Side-chain replacements in a minibinder modelled against a bacterial RidA family protein

The target, a bacterial protein of the RidA family, had the sequence: MKRTPVNPTEWGLQWSMNQAEIVEGLSRYLHFSGQVALEADPGSEMGIRVVGEGDFRTQFQAALDNIDEILRTASMSRSNLLSLRFFTTDVDAVMTNYDVYAHWIADAGITPPQTLLGVTRLALPELLIEIEATAGD

The starting design, a minibinder of 86 residues, had the sequence: DKNQAEPLKYSSFRFELSENLVAVVNIVLYKKGDELYLSLFIPAVRTKNGKTRTTMYTYTFKVEEEEAEEVAEEATKKALEEIKKQ

Backbone model:
């Protein structure tokens, strides 16, 4: 796999984000379900609970950890990430905690394209952030 | 003809400047052709009565490789002083 950044403008580089990327020689494509701060809770009505309720930074870290787990399960790494979409009920919280993502992606030495959107609510009202990723090799 | 920007190095630092003011300094070193640039992009988020307001600060410098770290440190210090005053 070969990736070539496409930046007709400098906008976005400060967010660890290329404007676009050409990807060539991809043999496998991994498409993620959106990742949120949930864990199993077999004793509860839904069998799940929200990790880090009221704590955006903890939820952000948990969602990124879930991405790592999926990558590992697929025999891929963060360097295989192609794009990320952030969906949040609080855009300012993403901005004040962006160092979490910046460090996480810098460890992989890549700057994939991103989208950040504010939404009215996620699937559970306690959820603050959902991250949809794509990857390949 | 477009000179594409090539990112070289990224840093991000979170500063809690007061109980109700957080700034995140995002720094990129990038090249464009033979020229080297350092950019800072700093969302500063103020909270008052449960409501937030975001101000974005942007600084861009043409630099030489040997001075880039020094410029980043100085620009960060000046930017944070400016943000604290507002």
């Amino acid at each position: 796999m070969k990736r070539t950044p496409v930046n007709p403008t400098e906008w976005g580089l400060q967010w660890s984000m290329n404007q676009a990327e050409i990807v060539e020689g991809l043999s496998r494509y991994l498409h993620f379900s959106g990742q949120v701060a949930l864990e199993a809770d077999p004793g509860s009505e839904m069998g799940i609970r929200v990790v880090g309720e009221g704590d955006f930074r903890t939820q952000f870290q948990a969602a990124l950890d879930n991405i790592d787990e999926i990558l590992r399960t697929a025999s891929m790494s963060r360097s295989n990430l192609l794009s990320l979409r952030f969906f949040t009920t609080d855009v300012d919280a993403v901005m004040t905690n962006y160092d979490v993502y910046a460090h996480w992606i810098a460890d992989a030495g890549i700057t994939p394209p991103q989208t950040l959107l504010g939404v009215t609510r996620l699937a559970l009202p306690e959820l603050l952030i959902e991250i949809e990723a794509t990857a390949g090799d | 003809d477009k000179n594409q920007a090539e990112p070289l190095k990224y840093s991000s630092f979170r500063f809690e400047l007061s109980e109700n003011l957080v700034a995140v300094v995002n720094i990129v070193l990038y090249k464009k052709g033979d020229e080297l640039y350092l950019s800072l992009f700093i969302p500063a988020v103020r909270t008052k009565n449960g409501k937030t307001r975001t101000t974005m600060y942007t600084y861009t410098f043409k630099v030489e490789e040997e001075e880039a770290e020094e410029v980043a440190e100085e620009a960060t210090k000046k930017a944070l002083e400016e943000i604290k005053k507002q």

The site on the target had two parts. An N-terminal strand and loop supplied V6, N7, E10 and the stretch from L13 to S16, while a helical region supplied D92, M95, T96, D99 and H103, with R57 and T111 nearby. The binder laid four strands and its own N-terminal loop across this surface. All structures and outcomes described here were computed predictions, and none was confirmed by experiment. Each mutant was made from the best design so far, called the incumbent, and compared with it.

V22H, when placed in the starting design, seemed unfavorable to predicted binding. V22, on the binder's second strand, had rested against target T96. Histidine is larger and more polar than valine and may have fitted poorly there, but the mutant could not be placed reliably on the target, so its contacts were unknown.

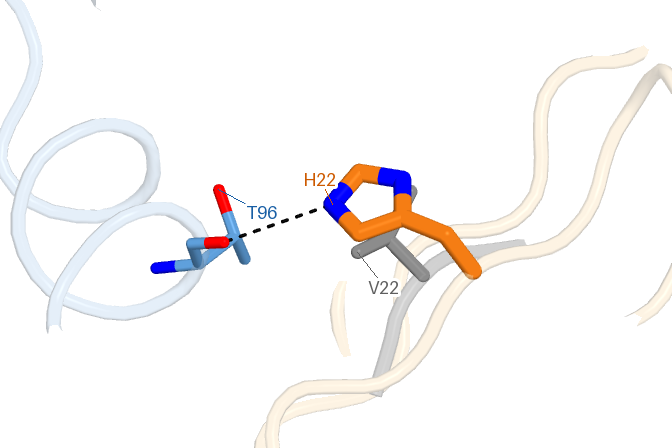
V22H beside target T96, with the old side chain in gray, the new one in orange and the target in blue. Only one of the repeated predictions is pictured each time, with dashes for its possible hydrogen bonds; only those that persist from model to model count as bonds in the text.

In silico, the affinity of V24H+F41Y declined steeply relative to the incumbent. Binder V24 had also lain against target T96, and binder F41 against target Q14 and W15. Both replacements added bulk and polarity to nonpolar contacts, but no dependable complex emerged, and the loss could not be assigned to either alone.

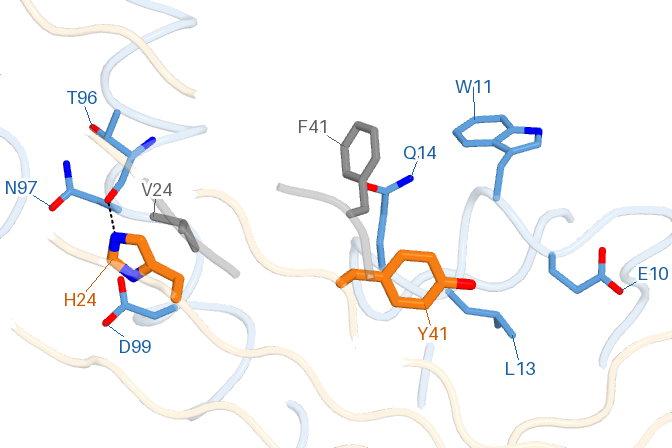
V24H+F41Y, with target residues including L13, Q14 and T96.

With N26L+V45I applied, binding was predicted to persist essentially unchanged. Leucine settled against target Q14 and Y98, which the asparagine had only grazed, and isoleucine kept the valine's contacts with target D92 and T96. Binder S39 also gained a hydrogen bond to target Q14. The added contacts brought no evident benefit, and the pair was not kept.

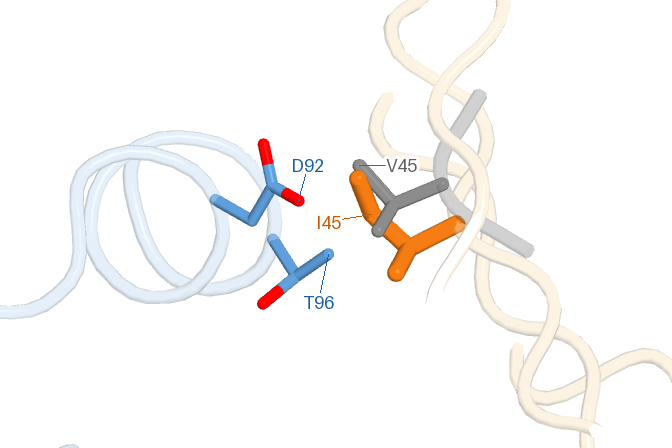
V45I beside target D92 and T96.

A5Y+R14T was expected to lower affinity for the target. Binder A5 had touched target E10 and hydrogen-bonded through its backbone to target N7, while binder R14 had bonded to the backbone of target T96 and leaned on D99. Tyrosine may have crowded the loop, or threonine may have been too short, but the mutant's placement was too uncertain to tell.

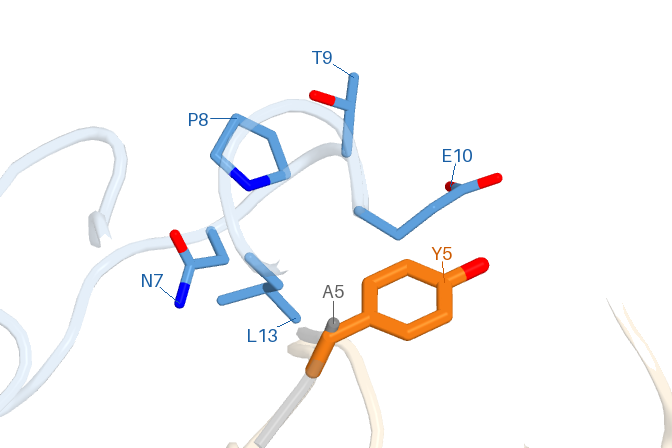
A5Y with target N7, P8, T9, E10 and L13.

Y10F+Y30I appeared inconsequential for modelled binding. Binder Y10 had contacted target S16 and T111, whereas phenylalanine, lacking the hydroxyl, lay among target Q14, W15, S16 and A102. At binder position 30, isoleucine retained target L13 but lost E10. A gain and a loss may have cancelled, or both replacements may have been neutral. The starting design remained the incumbent.

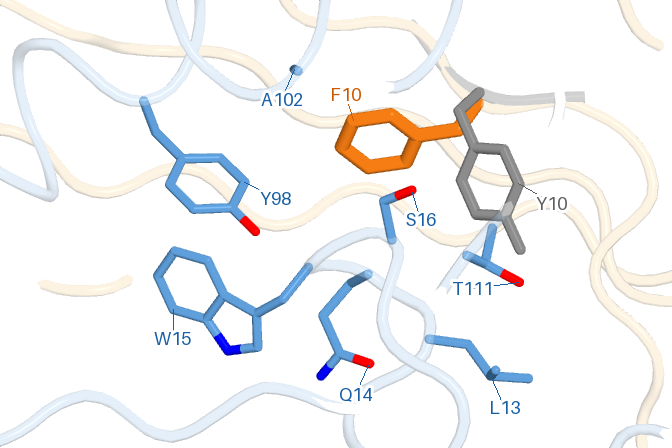
Y10F with target residues including Q14, W15, S16, A102 and T111.

The computed affinity of Y10F+M56F improved over the incumbent. F10 again lay among target Q14, W15, S16 and A102, and binder P7 gained contact with target T111. On the fourth strand, F56 met target M95 as the methionine had, offering a rigid aromatic face of the kind that often suits a sulfur-containing side chain. Neither replacement was tested alone, and both were carried forward.

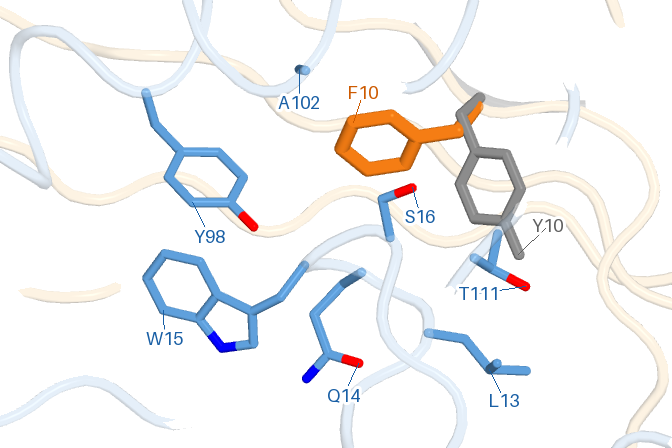
Y10F beside the target's L13 to S16 stretch, Y98, A102 and T111.

When L40K+T52E was applied, the modelled association weakened. Binder T52 had hydrogen-bonded to target D92, and glutamate exchanged that bond for a negative charge close to target D90 and D92, making repulsion a plausible cause. Binder L40 had made no consistent contact and lysine only brushed target Q14, although a charge here might also have disturbed the binder's fold.

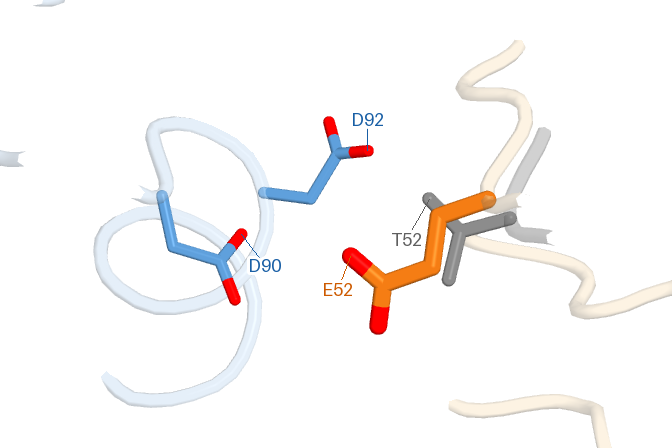
T52E near target D90 and D92.

In silico, S12L sharply lowered affinity for the target. Serine, on the first strand, had sat against target D99 while its backbone hydrogen-bonded to target H103. The leucine mutant had no trustworthy binding arrangement. The strand may pass too close to the target helix here to admit a larger side chain.

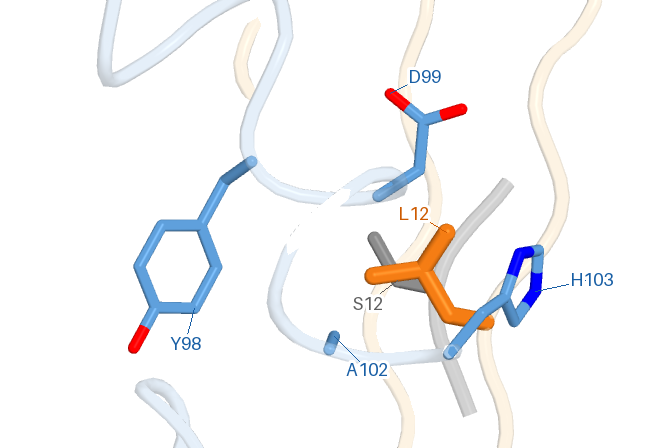
S12L with target Y98, D99, A102 and H103.

Placed in the incumbent, R14N seemed detrimental to predicted binding. Asparagine preserved the hydrogen bond to the backbone of target T96 and the contact with D99, and it removed a positive charge from beside target R57. These contacts did not explain the decline, though arginine's reach or its attraction to the acidic D99 may have mattered.

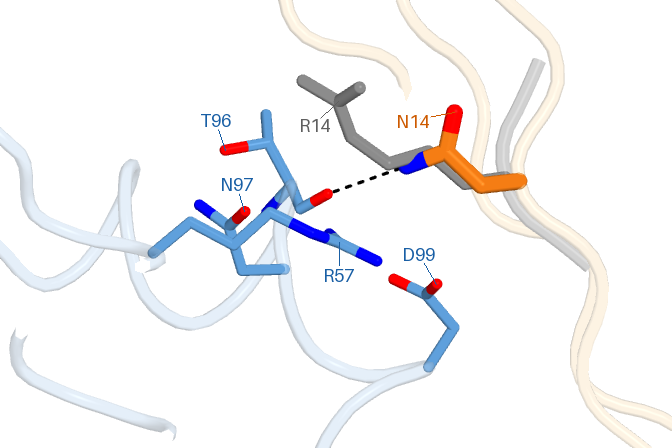
R14N with target R57, T96, N97 and D99.

The modelled affinity of N26A+K32Y fell below that of the incumbent. Binder K32 had formed a salt bridge with target E10, whereas tyrosine bonded to the backbone of target P8 and lay against T9. A26 gave up a glancing contact with target Y98. Elsewhere, binder P7 lost target T111 and binder F10 lost target W15. The missing charge pair was a likely contributor, but its effect was not isolated.

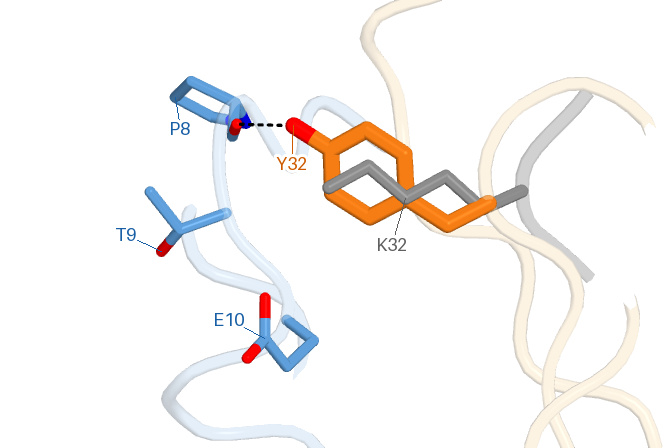
K32Y beside target P8, T9 and E10.

On introduction of F13E+A75E, binding was expected to stay about the same. Neither original residue had engaged the target consistently. Binder E13 only skimmed target D99, and E75, on the binder's helix, found no lasting partner. Acidic residues thus seemed tolerable outside the main interface, but the pair was not retained.

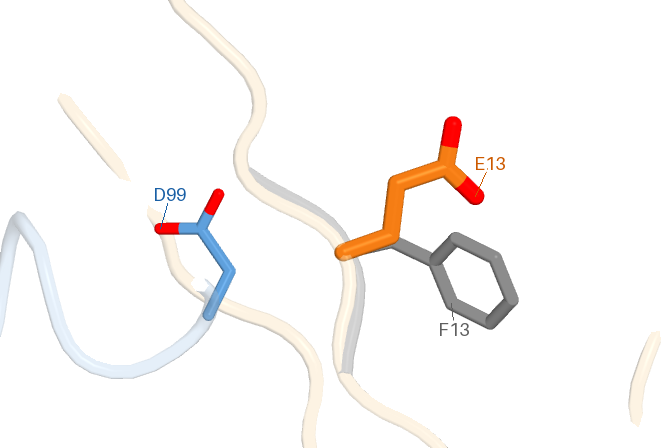
F13E near target D99.

Q4N+V28A was predicted to raise affinity greatly, and this mutant became the incumbent. Binder Q4 had touched target V6 and hydrogen-bonded to the backbone of P5, and the shorter asparagine kept both contacts while also bonding to the backbone of target N7. Alanine still met target L13 and Q14, as valine had. Binder P7 gained target P5, although the bond from binder S12 to target H103 was absent from this model. Together, the smaller side chains may have let the binder settle closer to the target's N-terminal segment.

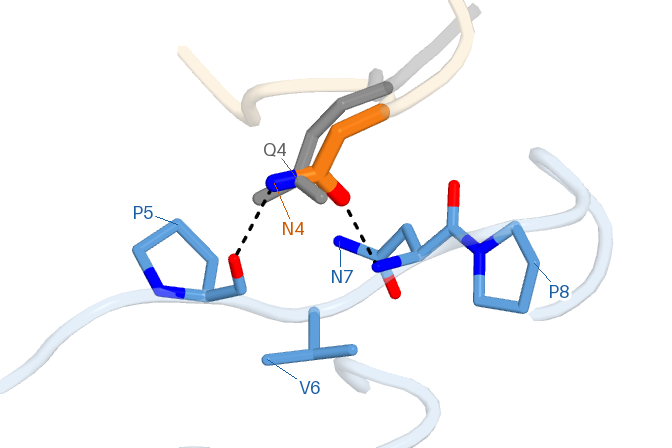
Q4N with target P5, V6, N7 and P8.

F41M appeared favorable to computed binding and was also carried forward. Methionine, on the third strand, contacted target Q14 and W15 just as phenylalanine had, and binder F56 now reached W15 too. A flexible nonpolar chain may have fitted around the tryptophan better than a rigid ring, leaving room for the neighboring strand.

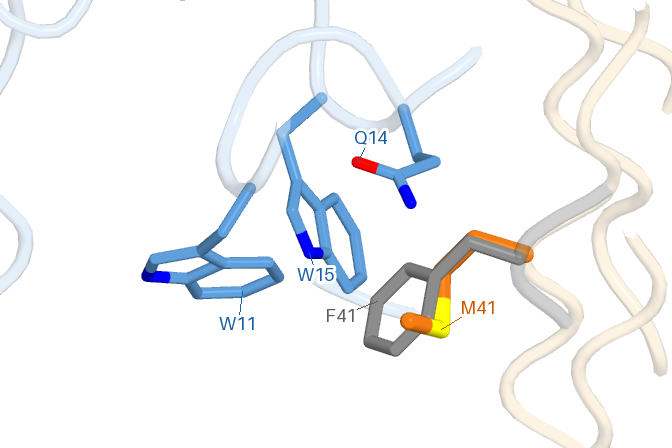
F41M with target W11, Q14 and W15.

In silico, R14H+S39T had lower affinity than the incumbent. Histidine kept arginine's contacts with target T96 and D99, but like the earlier asparagine it was shorter and probably uncharged. Binder S39 had rested on target Q14 and hydrogen-bonded to it, whereas threonine scarcely reached it. Either replacement could have been responsible, and added contact between binder N4 and target N7 did not compensate.

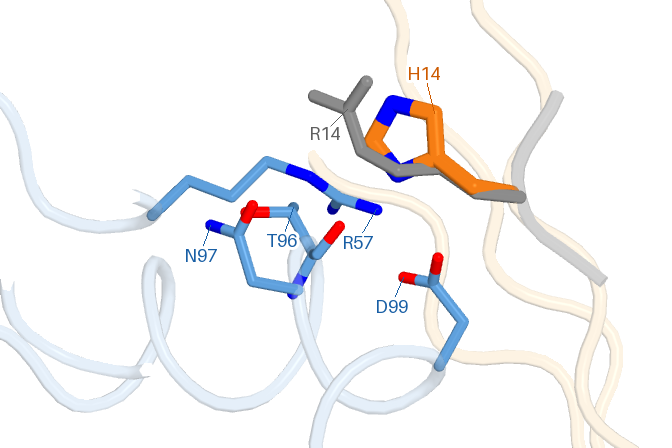
R14H with target R57, T96, N97 and D99.

With F10N+V45H in place, predicted binding held roughly steady. Asparagine surrendered the ring's contacts with target Q14, W15, Y98 and A102, but kept S16 and bonded to the backbone of L13. Histidine kept valine's contact with target T96, added a hydrogen bond to it and touched D92. Among other shifts, binder N26 gained target Q14 and W15, while binder T52 lost its bond to target D92. The gains may have offset the losses, and the incumbent stood.

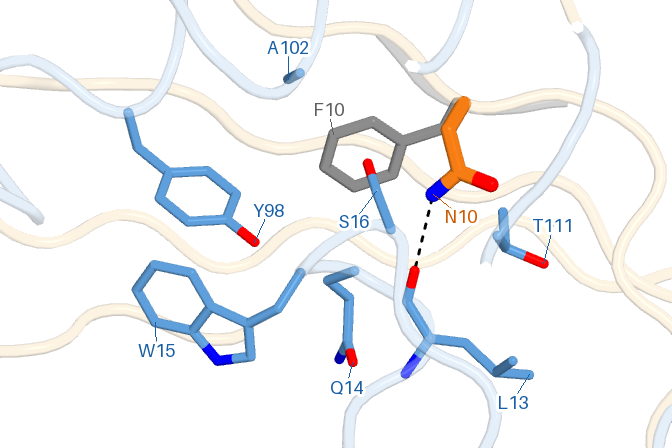
F10N with target residues including L13, W15, S16, Y98 and A102.

N4T+S39Q was computed to reduce affinity for the target. Threonine kept the bond to the backbone of target N7 but lost asparagine's hold on P5 and V6. Glutamine touched target Q14 without serine's hydrogen bond, and binder A28 lost target L13. Both replacements were polar, which suggested that side-chain length and geometry mattered at one or both positions.

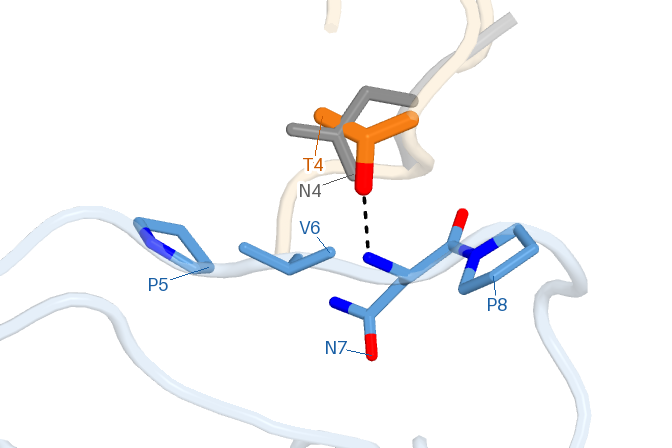
N4T with target P5, V6, N7 and P8.

A28V, which restored the starting residue, seemed unfavorable to modelled binding. In the incumbent, alanine touched only target L13. Valine reached Q14 as well, yet binder P7 lost target P5 and binder F10 lost target Y98, as though the added bulk held the sheet away. This single replacement showed that alanine was beneficial in its own right in this background.

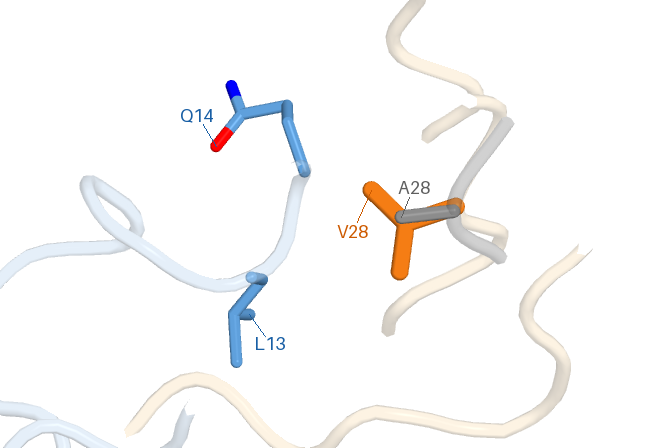
A28V beside target L13 and Q14.

The predicted affinity of S12D+Y30L dropped far below that of the incumbent. Leucine kept tyrosine's contacts with target E10 and L13. Aspartate retained the backbone bond to target H103, present again in the incumbent, but lay against target A102 instead of D99. Binder F10 shifted from target Q14 and W15 toward T111, and binder N26 took up the vacated contacts. Repulsion from D99 was plausible, and crowding at position 12 would also fit S12L, but a contribution from Y30L could not be excluded.

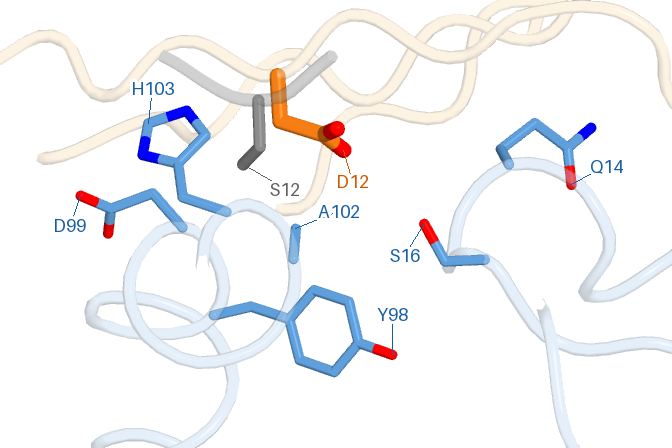
S12D with target residues including Y98, D99, A102 and H103.

The best design overall therefore carried Q4N+Y10F+V28A+F41M+M56F. Its interface was modelled with confidence, and it was predicted to bind far better than the starting design.

Its sequence was: DKNNAEPLKFSSFRFELSENLVAVVNIALYKKGDELYLSLMIPAVRTKNGKTRTTFYTYTFKVEEEEAEEVAEEATKKALEEIKKQ

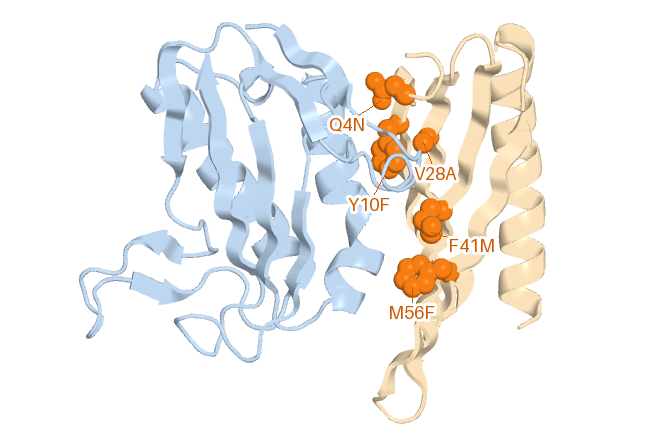
The final complex, with the target in pale blue, the binder in pale orange and side chains that differ from the start as orange spheres.

Along the target's N-terminal segment, the predictions favored compact side chains and well-placed polar groups. These were asparagine at binder position 4, bonding to the backbone of target P5 and N7, and alanine at position 28 against target L13. The best design also retained binder P7 and Y30 against L13, K32 paired with target E10, and S39 bonded to target Q14. Around target W15 and M95, the preferred surface was nonpolar, with flexible methionine at binder position 41 and phenylalanines, adopted together, at 10 and 56, although asparagine at 10 was tolerated alongside H45.

Against the target's helical region, the predictions favored keeping a small serine at binder position 12, arginine at 14 despite the nearby target R57, valines at 22 and 24 against target T96, and threonines at 52 and 54 bonded to target D92. Single replacements argued against bulk at binder positions 12 and 28, histidine at 22 and asparagine at 14. Paired replacements argued, less directly, against acidic side chains at 12 and 52, which faced the target's aspartates, against larger and more polar residues at 24 and 41, and against giving up the salt bridge at 32 or the hydrogen bonds at 4 and 39.